# Fitting a helical minibinder to the loops of a DUF2237 protein

How does a helix, whose backbone hydrogen bonds are mostly spoken for, grip a surface made largely of loops? This site on a DUF2237 domain-containing protein mixes charged side chains, exposed backbone and aromatic rings, and a binder has to accommodate them all.

The target sequence: MTERNVLGGELEPCGTDPLTGFYRDGCCSTGPEDRGSHTICAVVTAEFLEHQRSIGNDLSTPVEQYGFPGLKPGDRWCVTAVNWLRAHEDGAAAFVVLASTHERALDVVPLAALREHAVDVPPDPGSLG

The starting binder, 75 residues long: QSERERLEQEFDRVRVELESIISYISNYSFFAELITMHRARRIMRKFAGGDYRGAIREMRELRDEARRVLRRLEQ

This is the structural model for those sequences.
Amino acid sequence: MTERNVLGGELEPCGTDPLTGFYRDGCCSTGPEDRGSHTICAVVTAEFLEHQRSIGNDLSTPVEQYGFPGLKPGDRWCVTAVNWLRAHEDGAAAFVVLASTHERALDVVPLAALREHAVDVPPDPGSLG
Amino acid sequence: QSERERLEQEFDRVRVELESIISYISNYSFFAELITMHRARRIMRKFAGGDYRGAIREMRELRDEARRVLRRLEQ
């Protein structure tokens, strides 16, 4: 919980239903073992799920014997930064929760690209509210 | 350093190697990631239950298998 998001704040949980994260702790936390960089908290869409399936990364089919219920549009999931970028480049990016996206995602994906698809925004410190 | 501590360090070293490979696999196949991590967790429970050397052997075998899976997926 001392890890930082792409906005410079404290990394927020991504989701627990389904339970996500490389460490399956509900957060897009990362460490030296996470060479794939499961750092982007995505809100998946049908288009993103189909894109991932088409490149061999099926996130929508349940695998009940291993406790995975299959993702549905609207679910939150810590996706790898590379696969999010692939989807973005192909016009199929999922939405992103910036407050729940680990700062290490910026090693792979420019902040501008993530912001294009953000469903959250930090409060403007100088704004009316 | 006690024998148990040596076995714990060896297990952790192999586990970290395997988890790194699993993390790379996730760029190509979620099914392969899911299955390999599930198998790794079972081996972790064997280690925790006291079968230290058996769990280390199984973890090394799984790591080597995961490395072969990753190479196949990268083609």
């Amino acid at each position: 919980m001392t890890e930082r998001n792409v906005l410079g704040g404290e990394l927020e949980p991504c989701g627990t239903d389904p339970l996500t994260g490389f460490y399956r702790d509900g957060c897009c936390s990362t460490g030296p073992e996470d060479r794939g960089s499961h750092t982007i908290c995505a809100v998946v869409t049908a288009e993103f799920l189909e894109h991932q399936r088409s490149i061999g990364n099926d996130l929508s089919t349940p695998v009940e014997q291993y406790g995975f219920p299959g993702l549905k549009p609207g679910d939150r999931w810590c996706v790898t930064a590379v696969n999010w970028l692939r989807a973005h480049e192909d016009g199929a990016a999922a939405f992103v929760v910036l407050a729940s996206t680990h700062e290490r995602a910026l090693d792979v994906v420019p902040l501008a690209a993530l912001r294009e698809h953000a469903v959250d925004v930090p409060p403007d410190p100088g704004s009316l509210g | 350093q006690s024998e148990r501590e040596r076995l714990e360090q060896e297990f952790d070293r192999v586990r970290v190697e395997l988890e790194s490979i699993i993390s790379y696999i996730s760029n190509y196949s979620f099914f392969a990631e899911l299955i390999t991590m599930h198998r790794a967790r079972r081996i972790m429970r064997k280690f925790a239950g006291g079968d230290y050397r058996g769990a280390i052997r199984e973890m090394r075998e799984l790591r080597d298998e995961a490395r072969r899976v990753l190479r196949r997926l990268e083609q």

All structures and binding changes here are computed predictions, with nothing measured. Each mutant is built on the template, meaning the best design so far, and compared with it.

## The edges of the interface

Is predicted binding to the target diminished in the H38S mutant?

Result: Yes, diminished. Binder H38, on helix 2, rests against target Y66. Serine is probably too short to replace that ring, though the mutant's placement is too uncertain to tell.

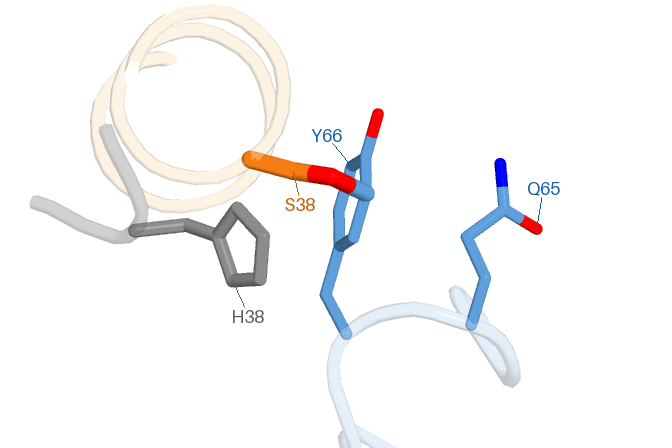
Binder edit H38S beside target Q65 and Y66, with the old side chain gray, the new one orange and target residues blue. The close-ups each come from a single predicted structure, whose polar contacts are dashed; the text counts only contacts that most of the models share.

What is the expected affinity change for E19L?

Result: An increase. On helix 1, binder E19 presses against target E33, putting two negative charges together. Leucine keeps that contact and also reaches target F22, so the gain plausibly comes from trading repulsion for nonpolar packing. E19L joins the template.

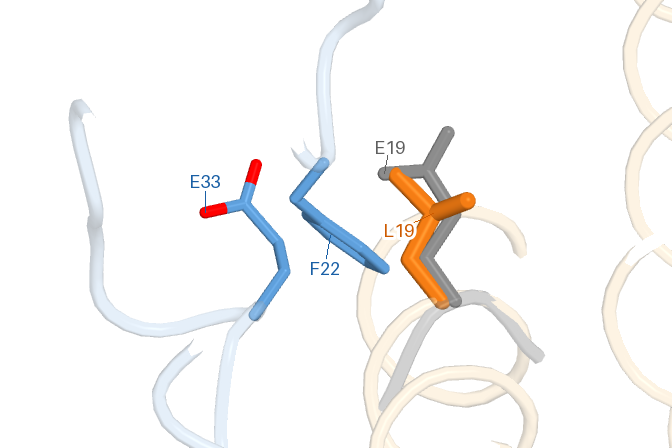
Binder edit E19L beside target F22 and E33.

## Along helix 1

Which label fits the prediction for S23Y: beneficial, detrimental, or neutral?

Result: Detrimental, strongly so. Binder S23 hydrogen bonds to target D34 and to the backbone of R35 and G36. A small hydroxyl suits such a close approach to a loop, and tyrosine probably cannot fit. The mutant has no reliable modelled position.

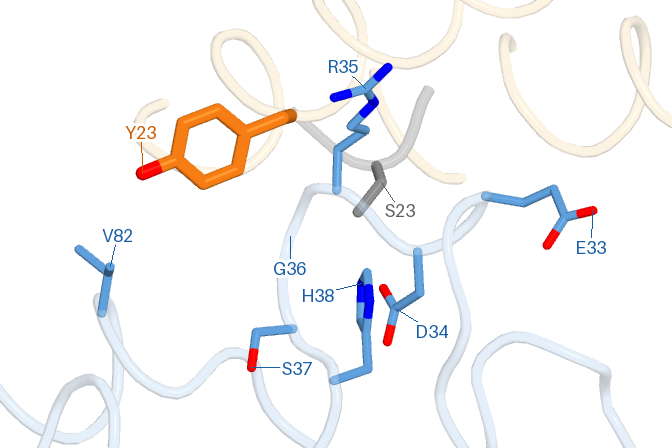
Binder edit S23Y with target residues E33 through H38 and V82.

Does S26G diminish predicted binding?

Result: No; it is greatly enhanced. Binder S26 hydrogen bonds to target H38. With glycine there, the backbone bonds to target N83, and binder E33 on helix 2 takes over as the partner of target H38. Removing the side chain may let the binder settle closer. S26G is carried forward.

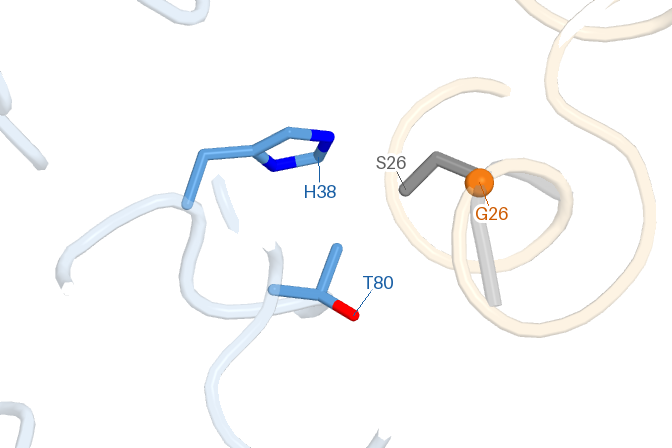
Binder edit S26G beside target H38 and T80.

What affinity change is expected when S20W and E33A are made together?

Result: A large decrease. In the template, binder S20 lies against target R35 and shares a backbone hydrogen bond with target E33, while binder E33 bonds to target H38. Tryptophan may crowd the loop, and alanine cannot make the side-chain bond. The mutant cannot be placed with confidence, and either edit could be responsible.

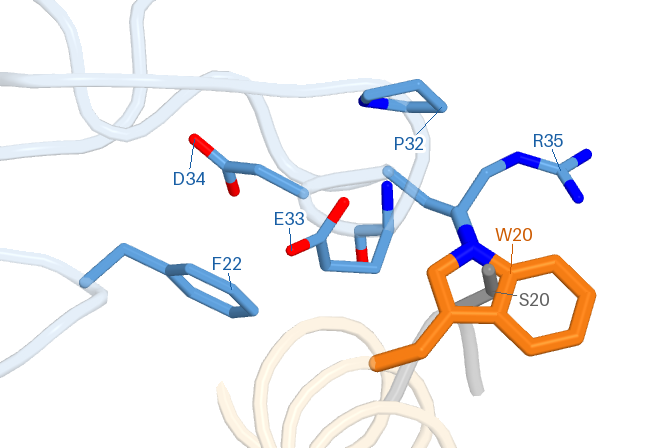
Binder edit S20W with target F22 and P32 through R35.

## Helix 2 and the surface it faces

Is L34P predicted to be beneficial, detrimental, or neutral?

Result: Detrimental, by a wide margin. Binder L34 nestles among target V63, Y66 and F68, a natural home for a greasy side chain. Proline offers less reach and lacks the backbone NH that a helix uses, so it may spoil both packing and shape. No dependable bound structure emerges to confirm this.

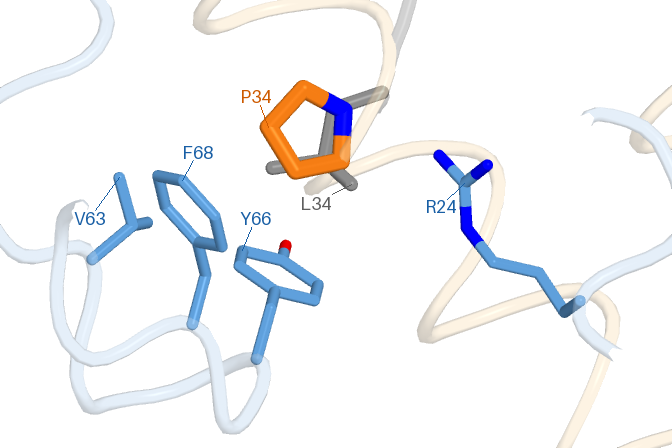
Binder edit L34P with target R24, V63, Y66 and F68.

Is modelled binding diminished in the R41E mutant?

Result: No, it is essentially undiminished. Binder R41 sits against the like-charged target R24, but glutamate forms no salt bridge there, nor any lasting contact. Binder R15 and V16 also lose their contacts with target E33. Any relief of repulsion brings no net gain, and the template keeps R41.

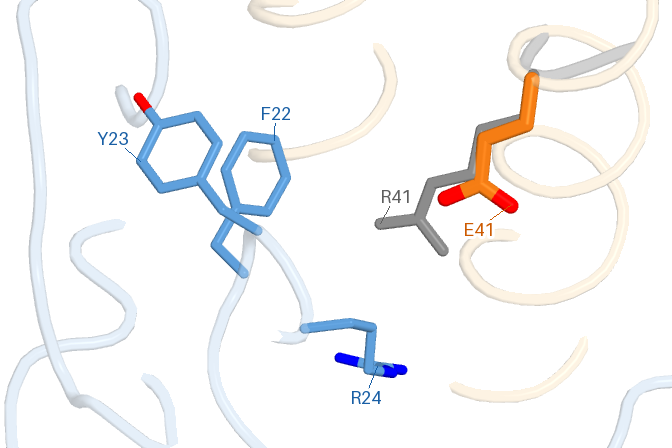
Binder edit R41E beside target F22, Y23 and R24.

## Around the target loop from P32 to G36

What is the expected affinity change for S20H?

Result: A decrease. Histidine keeps serine's backbone bond to target E33 and its contact with R35, while adding packing on E33 and a hydrogen bond to the P32 backbone. However, binder S23 loses its bond to target D34. The larger residue may gain its contacts at its neighbor's expense, and S20 stays.

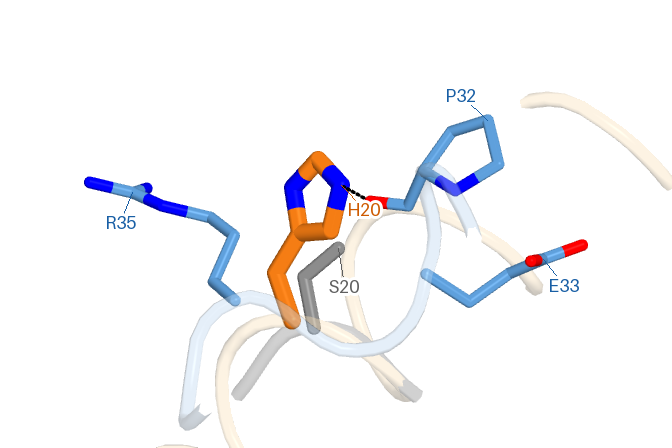
Binder edit S20H beside target P32, E33 and R35.

Which predicted label suits Y24L with R41F: beneficial, detrimental, or neutral?

Result: Neutral. Leucine at binder position 24 leans on target R35 as tyrosine does, while F41 finds no stable partner. Binder R15 and V16 lose their contacts with target E33, and S20 loses its backbone bond to that residue. These losses may be minor or offset by removing a like charge. The pair is not adopted.

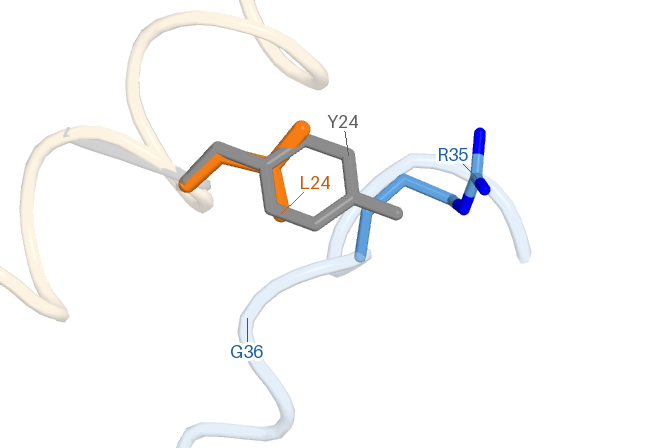
Binder edit Y24L beside target R35 and G36.

Is predicted binding diminished by L18A with Y24L?

Result: No; it is enhanced. Binder L24 again lies against target R35, and position 18 on helix 1 makes no persistent target contact as either leucine or alanine. Binder S20 gains a hydrogen bond to the backbone of target P32, which suggests a subtle shift in how the helix sits. Neither edit is tested alone, so the credit belongs to the pair, and both enter the template.

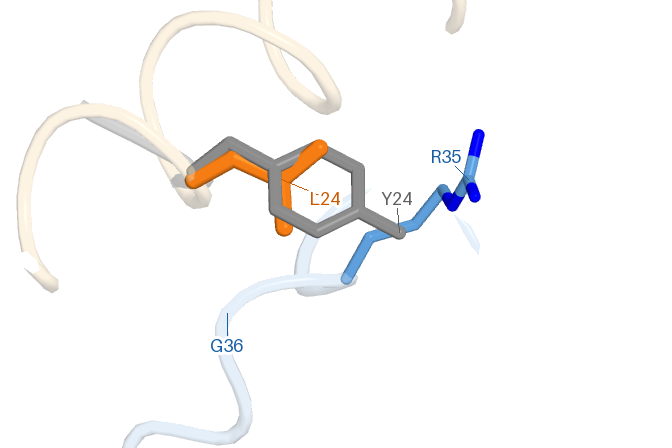
Binder edit Y24L, from the mutant with L18A, beside target R35 and G36.

What change in affinity is expected from V16L?

Result: None to speak of. Either side chain at this helix 1 position touches target P32 and E33, so the extra carbon finds no new partner. Binder S20 loses its backbone bond to target E33 at no evident net cost. The template retains valine.

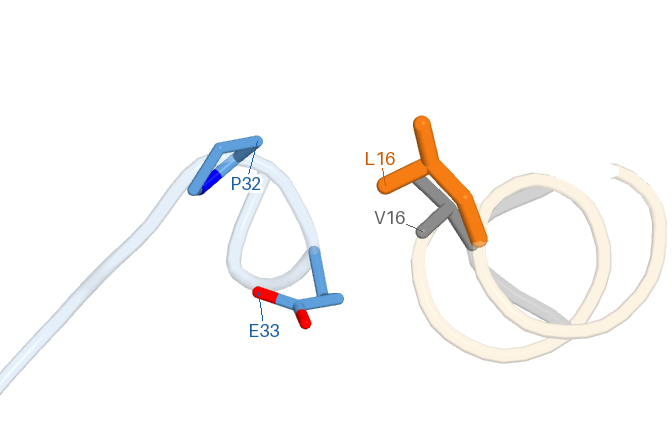
Binder edit V16L beside target P32 and E33.

## The aromatic patch under helix 2

Is F30L computed to be beneficial, detrimental, or neutral?

Result: Neutral. Like binder F30, leucine packs against target L59, F68 and W77 and bonds through its backbone to N57. This pocket appears to accept nonpolar bulk with or without a ring. F30 remains in the template.

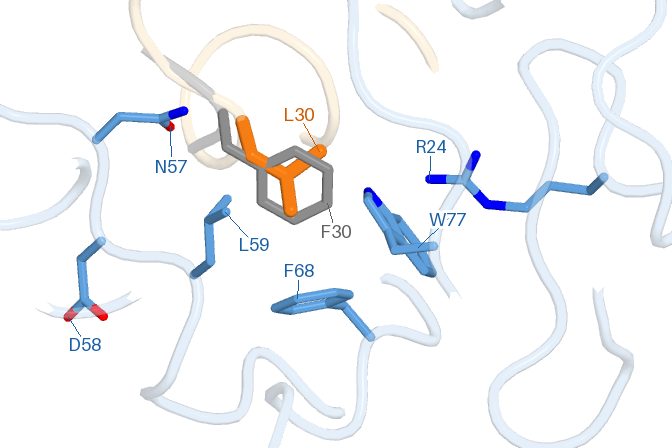
Binder edit F30L with target residues including N57, L59, F68 and W77.

Does combining R15L and L34F diminish predicted binding?

Result: Yes, greatly. R15L removes a salt bridge from helix 1 to target E33. Binder F34 keeps target Y66 and F68 but exchanges V63 for R24. Elsewhere, binder L19 picks up target F22, while S20 loses its bonds to target P32 and E33. The ring may push the binder out of register. The salt bridge also vanishes in earlier neutral mutants, which casts suspicion on L34F, but the edits are not separated.

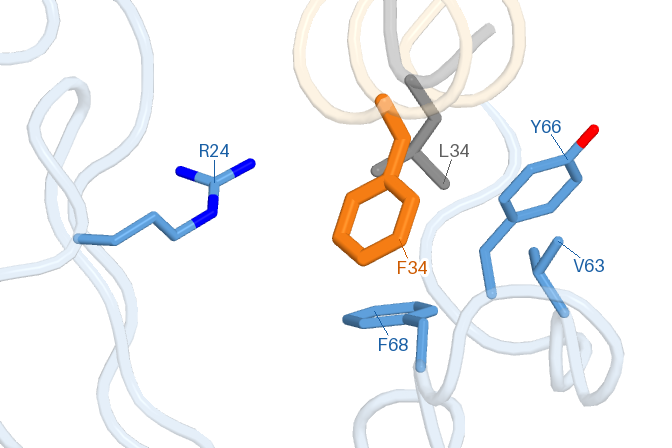
Binder edit L34F with target R24, V63, Y66 and F68.

## Where helix 1 meets helix 2

What is the expected affinity change for N27Q with F31Q?

Result: Little or none. Binder N27 hydrogen bonds to target T80 and, through its backbone, to N83. Glutamine swaps the T80 bond for one to the target G36 backbone, touches G36, T80 and V82, and makes backbone bonds to N83 and R86. Binder Q31 contacts target V63 as F31 does, while G26 loses its bond to target N83. The exchanges seem to balance, and the template is unchanged.

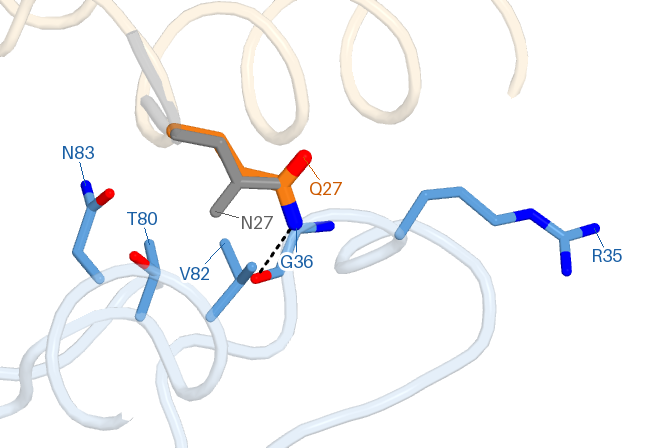
Binder edit N27Q with target R35, G36, T80, V82 and N83.

Which label does the prediction give G26Y: beneficial, detrimental, or neutral?

Result: Detrimental, and severely. In place of glycine's backbone bond to target N83, tyrosine packs against target H38 and T80 and hydrogen bonds to W77. Meanwhile binder S20, S23 and E33 lose their bonds to target P32, D34 and H38, respectively. The ring seems to act as a wedge, making local contacts while loosening others.

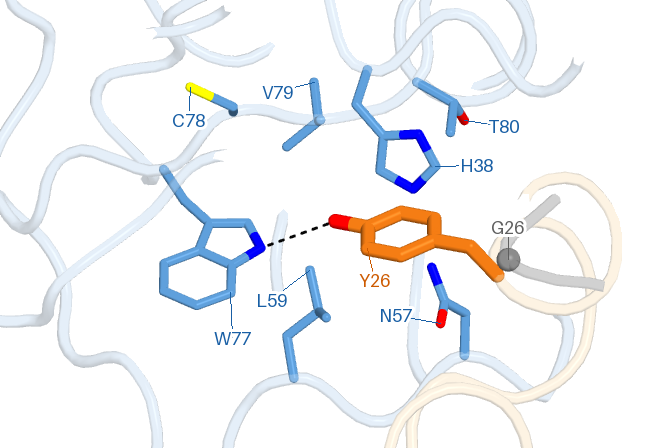
Binder edit G26Y with target H38, N57, L59 and W77 through T80.

Is computed binding diminished in the mutant carrying G26H and H38I?

Result: Yes, sharply. Histidine adds bulk where binder G26 approaches target N83, and isoleucine replaces the binder ring that rests on target Y66. Other single edits at both positions fare poorly, so either could contribute. The modelled complex is too uncertain to reveal new contacts.

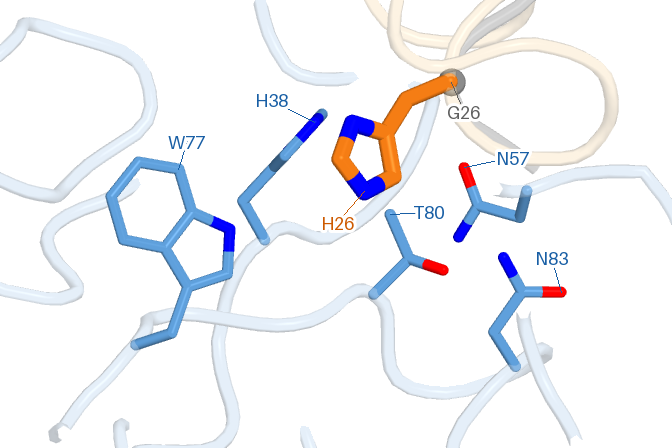
Binder edit G26H with target H38, N57, W77, T80 and N83.

What affinity change is expected for G26V with F30H?

Result: A large decrease. Binder V26 touches target H38 but lacks glycine's bond to N83. The more polar H30 keeps target N57, L59 and F68 but loses W77. Binder S23 and E33 also give up their bonds to target D34 and H38, as in G26Y. That echo suggests crowding at position 26, although F30H may share the blame.

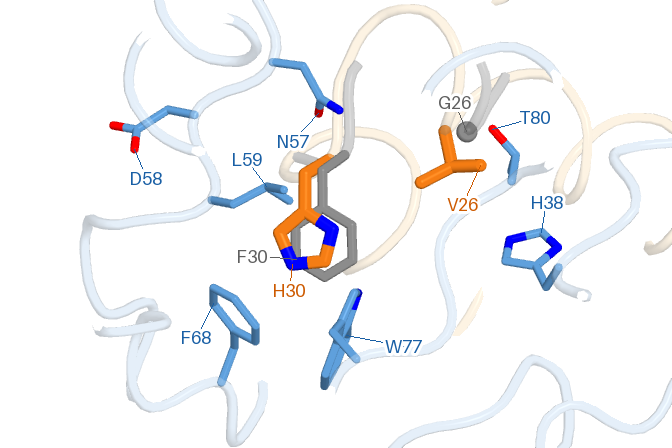
Binder edits G26V and F30H with target residues including H38, L59, F68 and W77.

## What this target wants from a binder

The best design in the series carries L18A, E19L, Y24L and S26G. Its predicted binding is far better than the starting binder's, and its interface is modelled with confidence.

Its sequence: QSERERLEQEFDRVRVEALSIISLIGNYSFFAELITMHRARRIMRKFAGGDYRGAIREMRELRDEARRVLRRLEQ

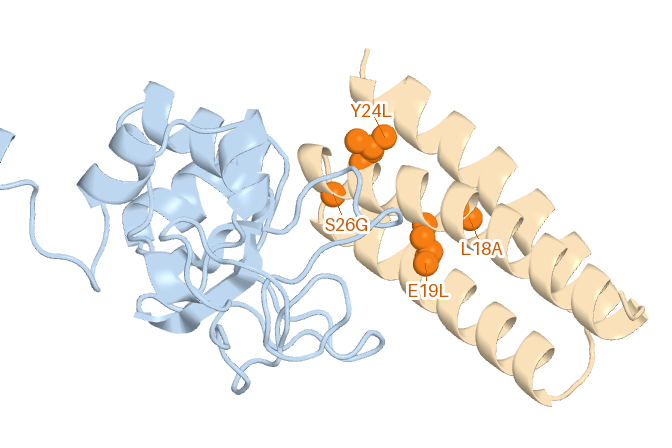
The whole final complex, with the target pale blue, the binder pale orange and side chains that differ from the start as orange spheres.

On helix 1, the predictions favor small residues where the binder comes close to the target. Glycine is the best residue tried at position 26, and serines at 20 and 23 hydrogen bond along the target loop from P32 to G36. Beside target E33, binder position 19 does better with leucine than with glutamate. A18 and L24 are favored as a pair. Polar side chains complete the network, with binder N27 bonding to target T80 and, from helix 2, binder E33 to target H38.

Elsewhere on helix 2, the predictions favor well-fitted packing against the target's aromatic patch: phenylalanine or leucine at binder position 30, leucine at 34, and histidine over serine at 38. Positions 16, 27, 31 and 41 tolerate the replacements tried.

The edits to avoid, by these predictions, are bulky side chains at binder positions 20, 23 and 26, proline at 34, and the combination of R15L and L34F. A larger side chain can add contacts of its own and still lower predicted affinity, so judge each edit by what happens to the hydrogen bonds around it as well.